Side-chain swaps in a minibinder for choline kinase

The surface this binder covers on a Campylobacterota choline kinase runs from a helix near the end of the target sequence, with exposed aromatic rings and a lysine, across several loops to a patch of strands. The binder has 86 residues and meets this surface with two helices. Every structure and binding outcome here is a computer prediction, not a laboratory measurement.

Target sequence: MIARLKKHLFFKNKTIDSCTLLENQGYCNENYLVVANGVKYIVRKLLQEDIDRDFEWKVQNVTYKQGIAAEPLVFDKANGFMVFAFLEGEHKRKLDKNDVQCLAETLKKLHSISIDAKPIELQIKNKTDEVQKAFKTIENYPKEYVLCHNDLNPQNIFFPNDVKFIDFEYASVNDRYFDLACVCVEFGLNQADEAYMLVSYFGKIEWEKEKLKAYKVIYKALCKQWFYTC

Starting binder: GKAEQIAALEAQLEVIKAEVKRFQQEMRDLIEEKAKAQARYAGDPERLAAIVAEIEGQQEQAYQSFKRLMKVRRAVIRALYELQQS

Computed backbone of the complex, before any changes:
Amino acid sequence: MIARLKKHLFFKNKTIDSCTLLENQGYCNENYLVVANGVKYIVRKLLQEDIDRDFEWKVQNVTYKQGIAAEPLVFDKANGFMVFAFLEGEHKRKLDKNDVQCLAETLKKLHSISIDAKPIELQIKNKTDEVQKAFKTIENYPKEYVLCHNDLNPQNIFFPNDVKFIDFEYASVNDRYFDLACVCVEFGLNQADEAYMLVSYFGKIEWEKEKLKAYKVIYKALCKQWFYTC
Amino acid sequence: GKAEQIAALEAQLEVIKAEVKRFQQEMRDLIEEKAKAQARYAGDPERLAAIVAEIEGQQEQAYQSFKRLMKVRRAVIRALYELQQS
């Protein structure tokens, strides 16, 4: 890894003090803590070739400008890595009320970003009857297209207070309810915590409960599909 | 020594990577088997439903085995990280 980094001008004249594989990995990418000239960086080795990395980099830049993501420093497409400024914070699996409120605020900021891209078409090749029913259910609701992260698991979220997101490789224009469903599933929110998050997000006590439920089913099915396509 | 322990943990990550690929291939094989069953037993809905249910059970088992392996992988990466910090 160090030799690859030294090929880029950003690292060429720096002393790399350490390069350590980080535990918060998907099996399809590798993140490293790199310390160079005493400064911490996050380096992501790009493993999947079928991802639009130019779009990912665009999303990283706009989300950084909104204060919800790490500063993008280097995109080396030829050598297959990205470099970000180090983020302080922790990944949490159990959220208190302040965590849920701050997460909802960061979601609102993400979903307020305008970006010019075609909406994703959600496709599941191996549909069960439950999944088919969920797709029919969402057809009964208007599309609420926003910039979605699409992979809001605990390892992609930094707490506390100023909640930030990482890993925008699956980001797309998608229905806001997909990201909301992802959070509900990934954090195992009970009905009370789910309601608190949604009130914080929408600023009201009403939302499309059946739409959310259907997107939870679709999200879980996509996670299984992603498992065998990586 | 420390260098040998690091190498052993890195070798274990390669074994885990190979095991992940085997579970992914098993899932793809089960998807193909399901498609073949749907074509072959289109005229026998009751038999098709039973075969599909069995295949879907096997798919769920493969997915759960993959999730368990990811927990092991995180533990190995954590051990490697802690060793490199000492």
């Amino acid at each position: 890894m160090i030799a690859r980094l030294k090929k880029h001008l950003f690292f060429k004249n720096k002393t790399i003090d350490s390069c350590t594989l980080l535990e918060n990995q998907g099996y399809c990418n590798e993140n490293y803590l790199v310390v160079a000239n005493g400064v911490k960086y996050i380096v992501r080795k790009l493993l999947q070739e079928d991802i639009d990395r130019d779009f990912e980099w665009k999303v990283q830049n706009v989300t950084y400008k909104q204060g919800i993501a790490a500063e993008p420093l280097v995109f080396d497409k030829a050598n297959g890595f990205m470099v970000f400024a180090f983020l302080e914070g922790e990944h949490k699996r159990k959220l208190d009320k302040n965590d849920v409120q701050c997460l909802a605020e960061t979601l609102k900021k993400l979903h307020s970003i305008s970006i010019d891209a075609k909406p994703i078409e959600l496709q599941i090749k191996n549909k069960t009857d439950e999944v088919q029913k969920a797709f029919k259910t969402i057809e009964n609701y208007p599309k609420e297209y926003v910039l979605c992260h699409n992979d809001l698991n605990p390892q992609n979220i930094f707490f506390p207070n100023d909640v930030k997101f990482i890993d925008f490789e699956y980001a797309s224009v998608n229905d806001r309810y997909f990201d909301l469903a992802c959070v509900c599933v990934e954090f195992g929110l009970n009905q009370a915590d789910e309601a608190y998050m949604l009130v914080s997000y929408f600023g009201k006590i009403e939302w499309e409960k059946e739409k959310l439920k259907a997107y939870k089913v679709i999200y879980k099915a996509l996670c299984k599909q992603w498992f065998y396509t990586c | 020594g420390k260098a040998e322990q690091i190498a052993a943990l890195e070798a274990q990550l390669e074994v885990i990577k190979a095991e992940v690929k085997r579970f992914q291939q098993e899932m793809r094989d089960l998807i193909e088997e399901k498609a073949k069953a749907q074509a072959r037993y289109a005229g026998d809905p009751e038999r098709l439903a039973a075969i599909v249910a069995e295949i879907e059970g096997q798919q769920e088992q493969a997915y759960q085995s993959f999730k368990r392996l990811m927990k092991v992988r995180r533990a190995v990466i954590r051990a490697l990280y802690e060793l490199q910090q000492s």

Each mutant is made from the baseline, meaning the best design so far, and compared with it. The starting binder is the first baseline, and all swaps are in the binder.

1. Q: If the E56→M mutant were built, would it bind better than the baseline? A: Probably not; it is predicted to fall short. Binder E56, on helix 2, only grazes T128 in a target loop. With methionine replacing the charged side chain, the binder has no reliably predicted placement. So light an original contact does not explain the loss.

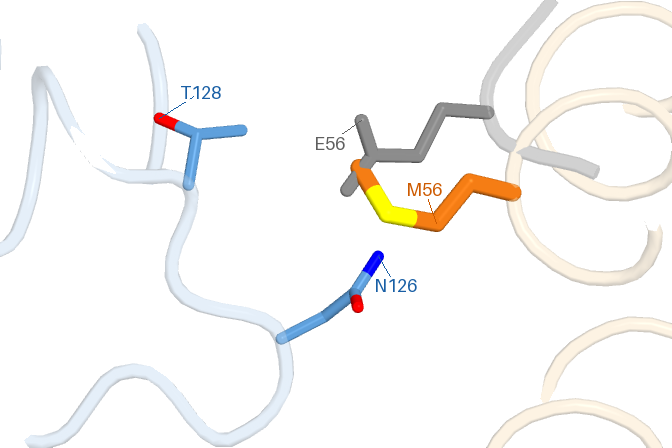
E56→M near target N126 and T128, with the old side chain in gray, the new one in orange and target residues in blue. In every panel, a dashed line is a polar contact in that particular model; some don't hold up in repeat predictions, and the text doesn't count them.

2. Q: In which direction does R73→K push binding? A: Downward, in the prediction. Binder R73, on helix 2, brushes target loop residues G26, Y27 and N29, and the mutant's position on the target is uncertain. Lysine keeps the positive charge, which suggests that arginine's longer reach or its flat, hydrogen-bonding tip matters here.

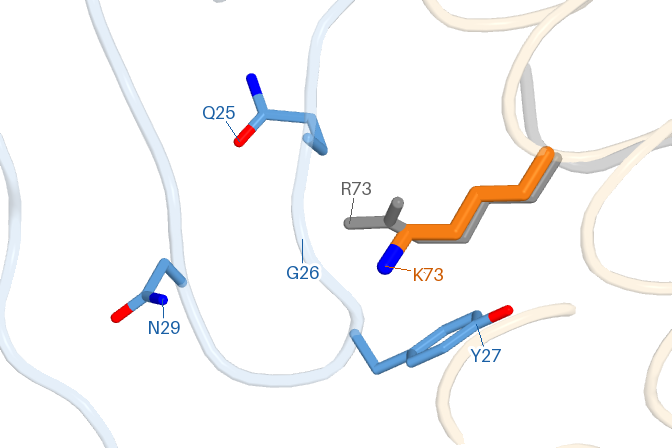
R73→K beside target Q25, G26, Y27 and N29.

3. Q: Does the Q59→H mutant outperform the baseline? A: No, it is expected to bind less well. Binder Q59, on helix 2, hydrogen bonds to target N126. Histidine can form hydrogen bonds too, but its rigid ring may not reach where glutamine's flexible arm does. The mutant complex is too uncertain to confirm this.

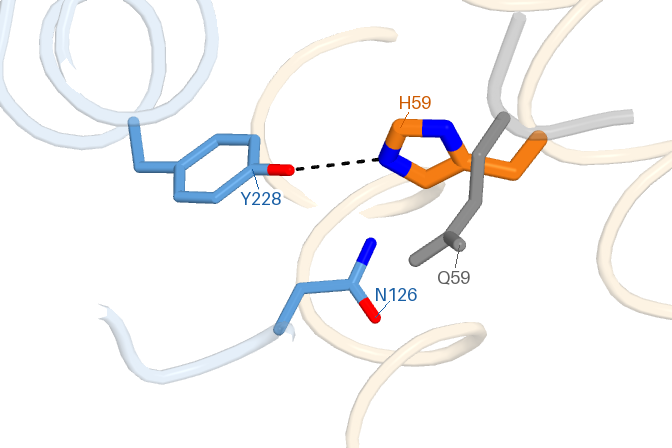
Q59→H with target N126 and Y228.

4. Q: Would a binder carrying E60→P beat the baseline? A: Probably not; its computed binding is weaker. Binder E60 forms a salt bridge from helix 2 to target K224. Proline removes the negative charge and tends to kink helices, and either effect could explain why no dependable binding arrangement emerges.

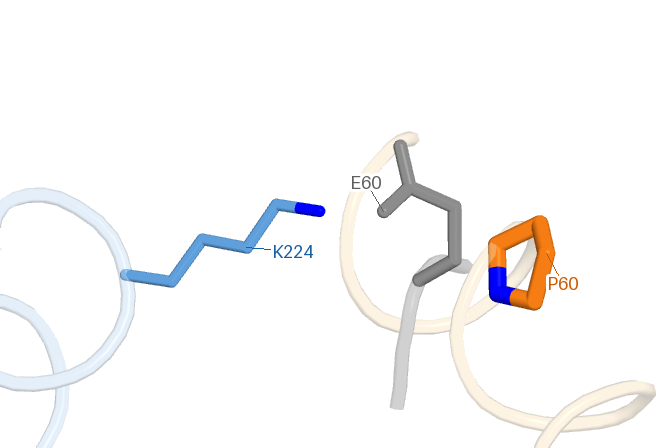
E60→P near target K224, with the mutant laid onto the baseline's pose.

5. Q: Which way does Y63→F move binding? A: Predicted binding goes down. Binder Y63, on helix 2, rests against target K224 and F227. Phenylalanine keeps the ring and drops only the hydroxyl, yet the binder can no longer be placed with confidence. The hydroxyl seems to matter, although the contacts do not show why.

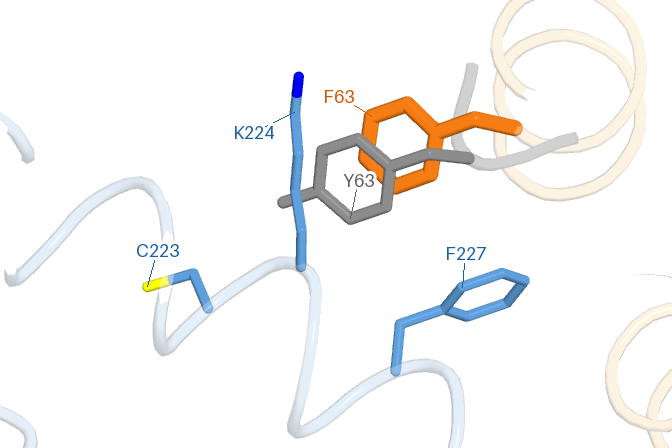
Y63→F beside target C223, K224 and F227.

6. Q: Does the mutant with Y63→L and R73→L outdo the baseline? A: No, it is predicted to underperform. Helix 2 gives up both the ring lying against target K224 and F227 and the arginine skimming the loop around target G26. Where the leucines would sit is unclear, and this mutant cannot separate their effects.

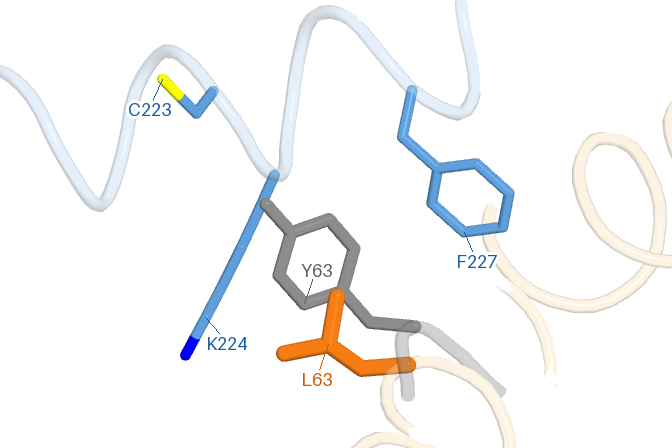
Y63→L near target C223, K224 and F227, with the mutant overlaid on the baseline's pose.

7. Q: Suppose R28→Y were made: would it bind more tightly than the baseline? A: Probably not; the prediction puts it behind. Binder R28, on helix 1, hydrogen bonds to the backbone of target Y228. A stiff tyrosine may be unable to reproduce that bond, though the mutant gives no trustworthy structure to check.

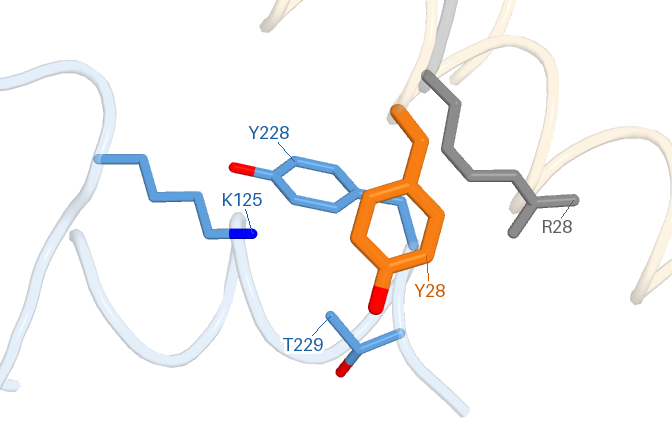
R28→Y with target K125, Y228 and T229.

8. Q: Where does E60→I send binding? A: Lower, as modelled. Isoleucine cannot form the salt bridge to target K224, and the binder's placement becomes doubtful. Proline and isoleucine both lose here, so the missing charge is a plausible shared cause, although both also suit a helix less well than glutamate.

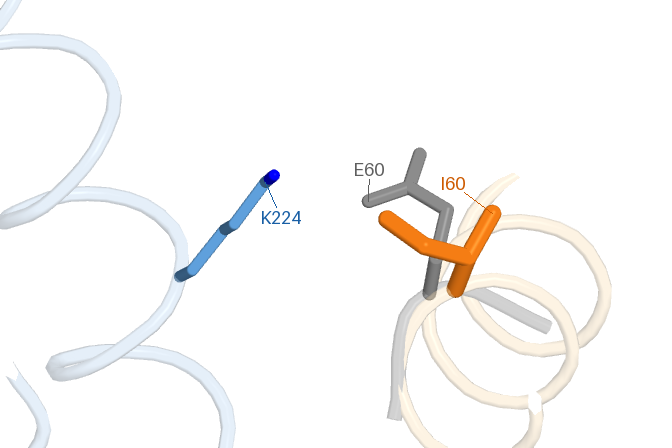
E60→I near target K224, with the mutant superimposed on the baseline's pose.

9. Q: Does the A62→V mutant outperform the baseline? A: Yes, predicted binding improves by a large margin. Binder A62, on helix 2, hardly reaches target F227, whereas valine packs against the ring, probably filling a hydrophobic gap. Elsewhere, binder R73 gains a hydrogen bond to the backbone of target G26, binder R74 settles against target N24, and binder F66 loses its packing with target Y27. This mutant becomes the baseline.

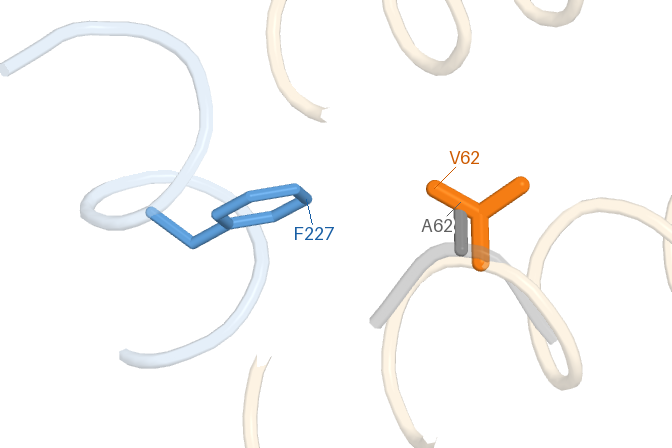
A62→V beside target F227.

10. Q: If F23→L and K71→E were built in together, would they beat the baseline? A: Most likely, yes; computed binding is stronger. On helix 1, leucine lies against target F227 just as phenylalanine does. On helix 2, position 71 makes no lasting target contact with either charge. Binder R28 gains packing with target Y228, while binder R73 loses a hydrogen bond to target N24. Neither swap can be credited alone, and both join V62 in the baseline.

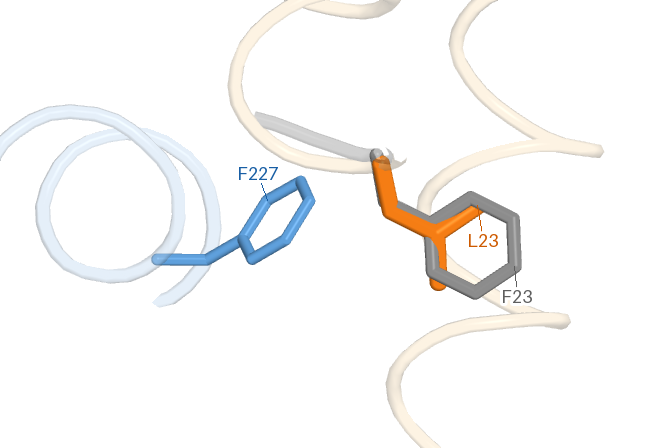
F23→L beside target F227.

11. Q: In which direction does Y63→I push binding? A: Sharply downward, by prediction. In this baseline, binder Y63 lies against target C223, K224 and F227. With isoleucine, no convincing complex emerges. A short, branched side chain probably cannot cover that stretch of target helix as tyrosine's ring and hydroxyl do.

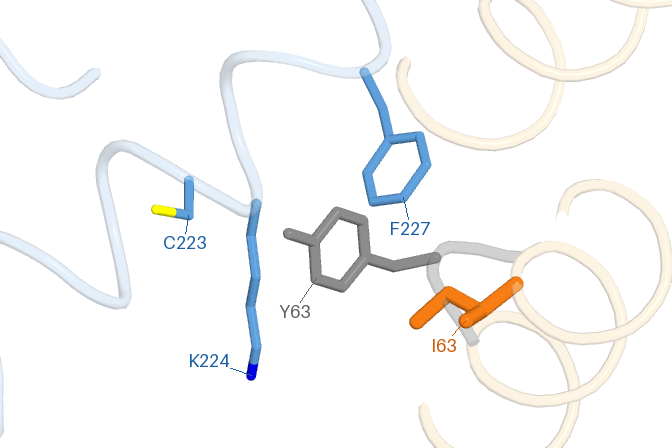
Y63→I with target C223, K224 and F227.

12. Q: Does Q85→M give a better binder than the baseline? A: No, they are predicted to perform about alike. At the end of helix 2, binder Q85 grazes T20 on a target strand. Methionine packs against it, and binder R73 regains its hydrogen bond to target N24. The added contacts bring no clear benefit, so the swap is not kept.

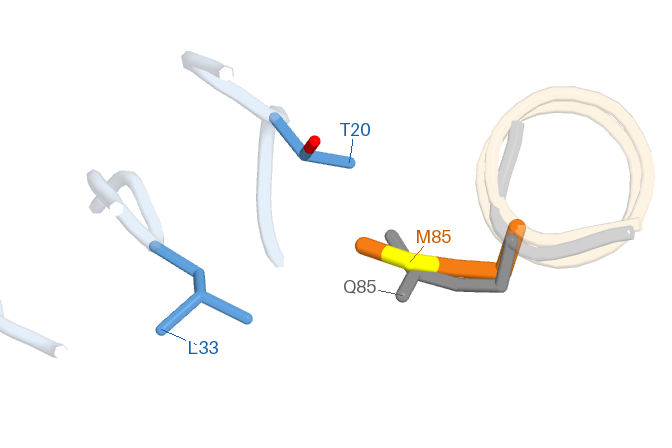
Q85→M near target T20 and L33.

13. Q: Would an R73→V mutant, once built, beat the baseline? A: Probably not; it is expected to fall far short. Binder R73 leans on target Y27, while valine makes no steady contact. Binder K34 also loses its hydrogen bonds to target N126 and the K127 backbone, though binder E71 gains a salt bridge to target R93. Together with the lysine result, this suggests that the loop suits arginine's combination of length and a flat tip.

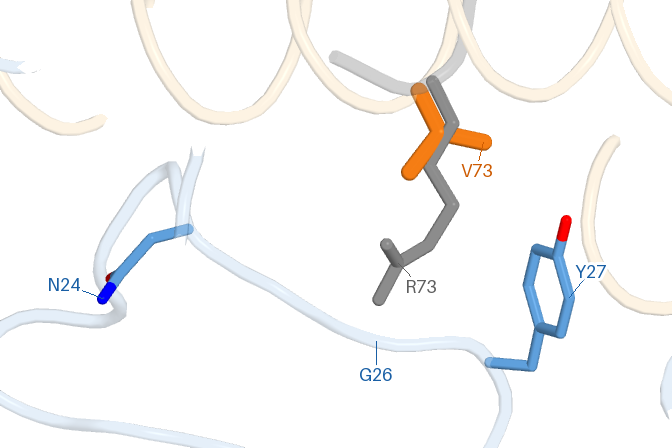
R73→V beside target N24, G26 and Y27.

14. Q: Which way do Q59→M and Y63→L together move binding? A: Far down, in the computed comparison. Methionine gives up the hydrogen bond to target N126 and only brushes that residue. Leucine still meets target K224 and F227 but no longer reaches C223, and binder K34 loses its bond to the target K127 backbone. Other swaps at each position also lose, so either change could contribute.

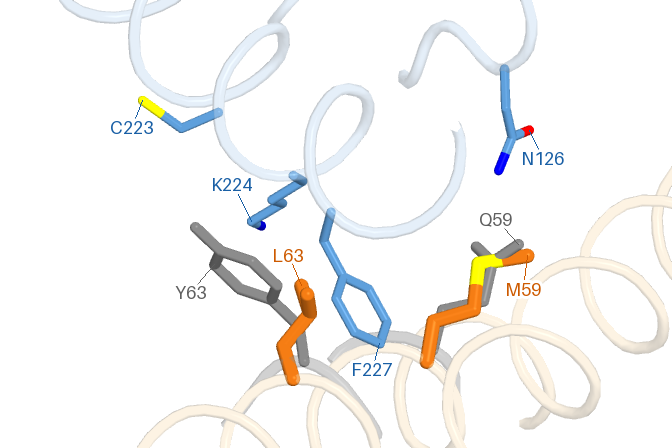
Q59→M and Y63→L with target N126, C223, K224 and F227.

15. Q: Does the M27→Y mutant outperform the baseline? A: Yes, it is predicted to bind better. Binder position 27, on helix 1, packs against target F227 and Y228 before and after the swap, and tyrosine plausibly offers those rings a broader, more rigid partner. Binder E71 gains a salt bridge to target R93. Binder K34 loses its hydrogen bonds to target N126 and the K127 backbone, so those appear dispensable. The swap joins the baseline.

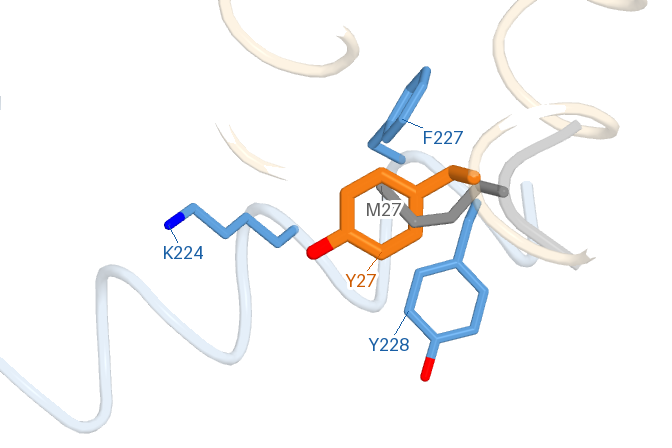
M27→Y near target K224, F227 and Y228.

16. Q: Assuming Y63→Q were built, would it bind better than the baseline? A: Probably not; predicted binding is much weaker. Binder Y63 rests on target K224 and F227, and with glutamine the binding arrangement is unresolved. A polar tip without the ring apparently does not suffice, just as phenylalanine's ring without a polar tip does not. The baseline stays.

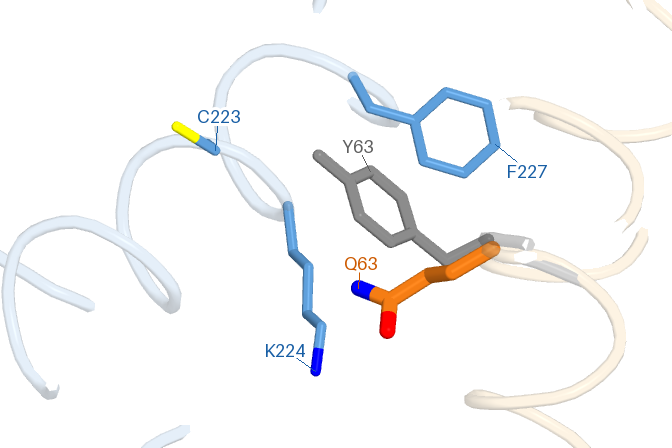
Y63→Q near target C223, K224 and F227, with the mutant laid onto the baseline's pose.

The best design overall is mutant 15, which carries F23→L, M27→Y, A62→V and K71→E. It is predicted to bind far better than the starting binder, and its interface is modelled with confidence.

Final binder: GKAEQIAALEAQLEVIKAEVKRLQQEYRDLIEEKAKAQARYAGDPERLAAIVAEIEGQQEQVYQSFKRLMEVRRAVIRALYELQQS

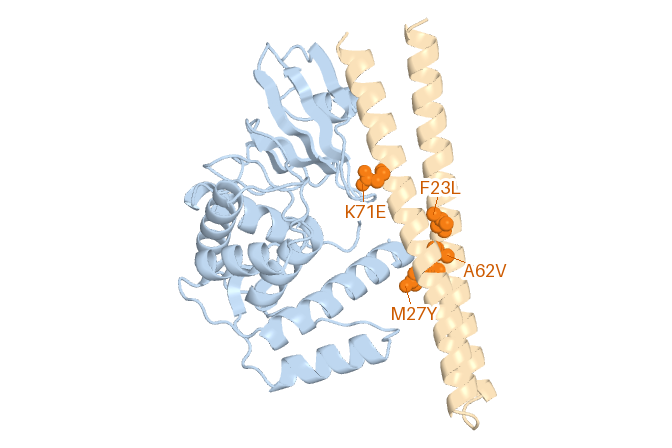
The whole final complex, with the target in pale blue, the binder in pale orange and the side chains that differ from the start as orange spheres.

Above all, the predictions favor close hydrophobic packing around target F227 and Y228. Binder L23, Y27, V62, Y63 and F66 surround the first ring, while binder Y27, R28 and I31 cover the second. The clearest preferences are valine over alanine at 62, tyrosine over methionine at 27, and tyrosine over every alternative tried at 63. Binder L23 and E71 are supported only as a pair.

Around that core, they favor polar side chains matched to their partners: binder R28 for the target Y228 backbone, E60 for target K224, and R73 for the loop at target G26. Glutamine remains preferred at binder position 59, although its bond to target N126 is not among the final contacts. Farther along, binder V20 and M70 cover target Y27, binder R74 and R78 pair with target E23, and binder I77 and Y81 rest on the strand patch, though no mutant tests these positions.

The predictions argue against trading binder E56, E60 or R73 for hydrophobic residues, putting proline at 60, or assuming that lookalikes such as Y63→F and R73→K are harmless. They favor a fuller fit against the target's aromatic helix over extra contact at the binder's tip.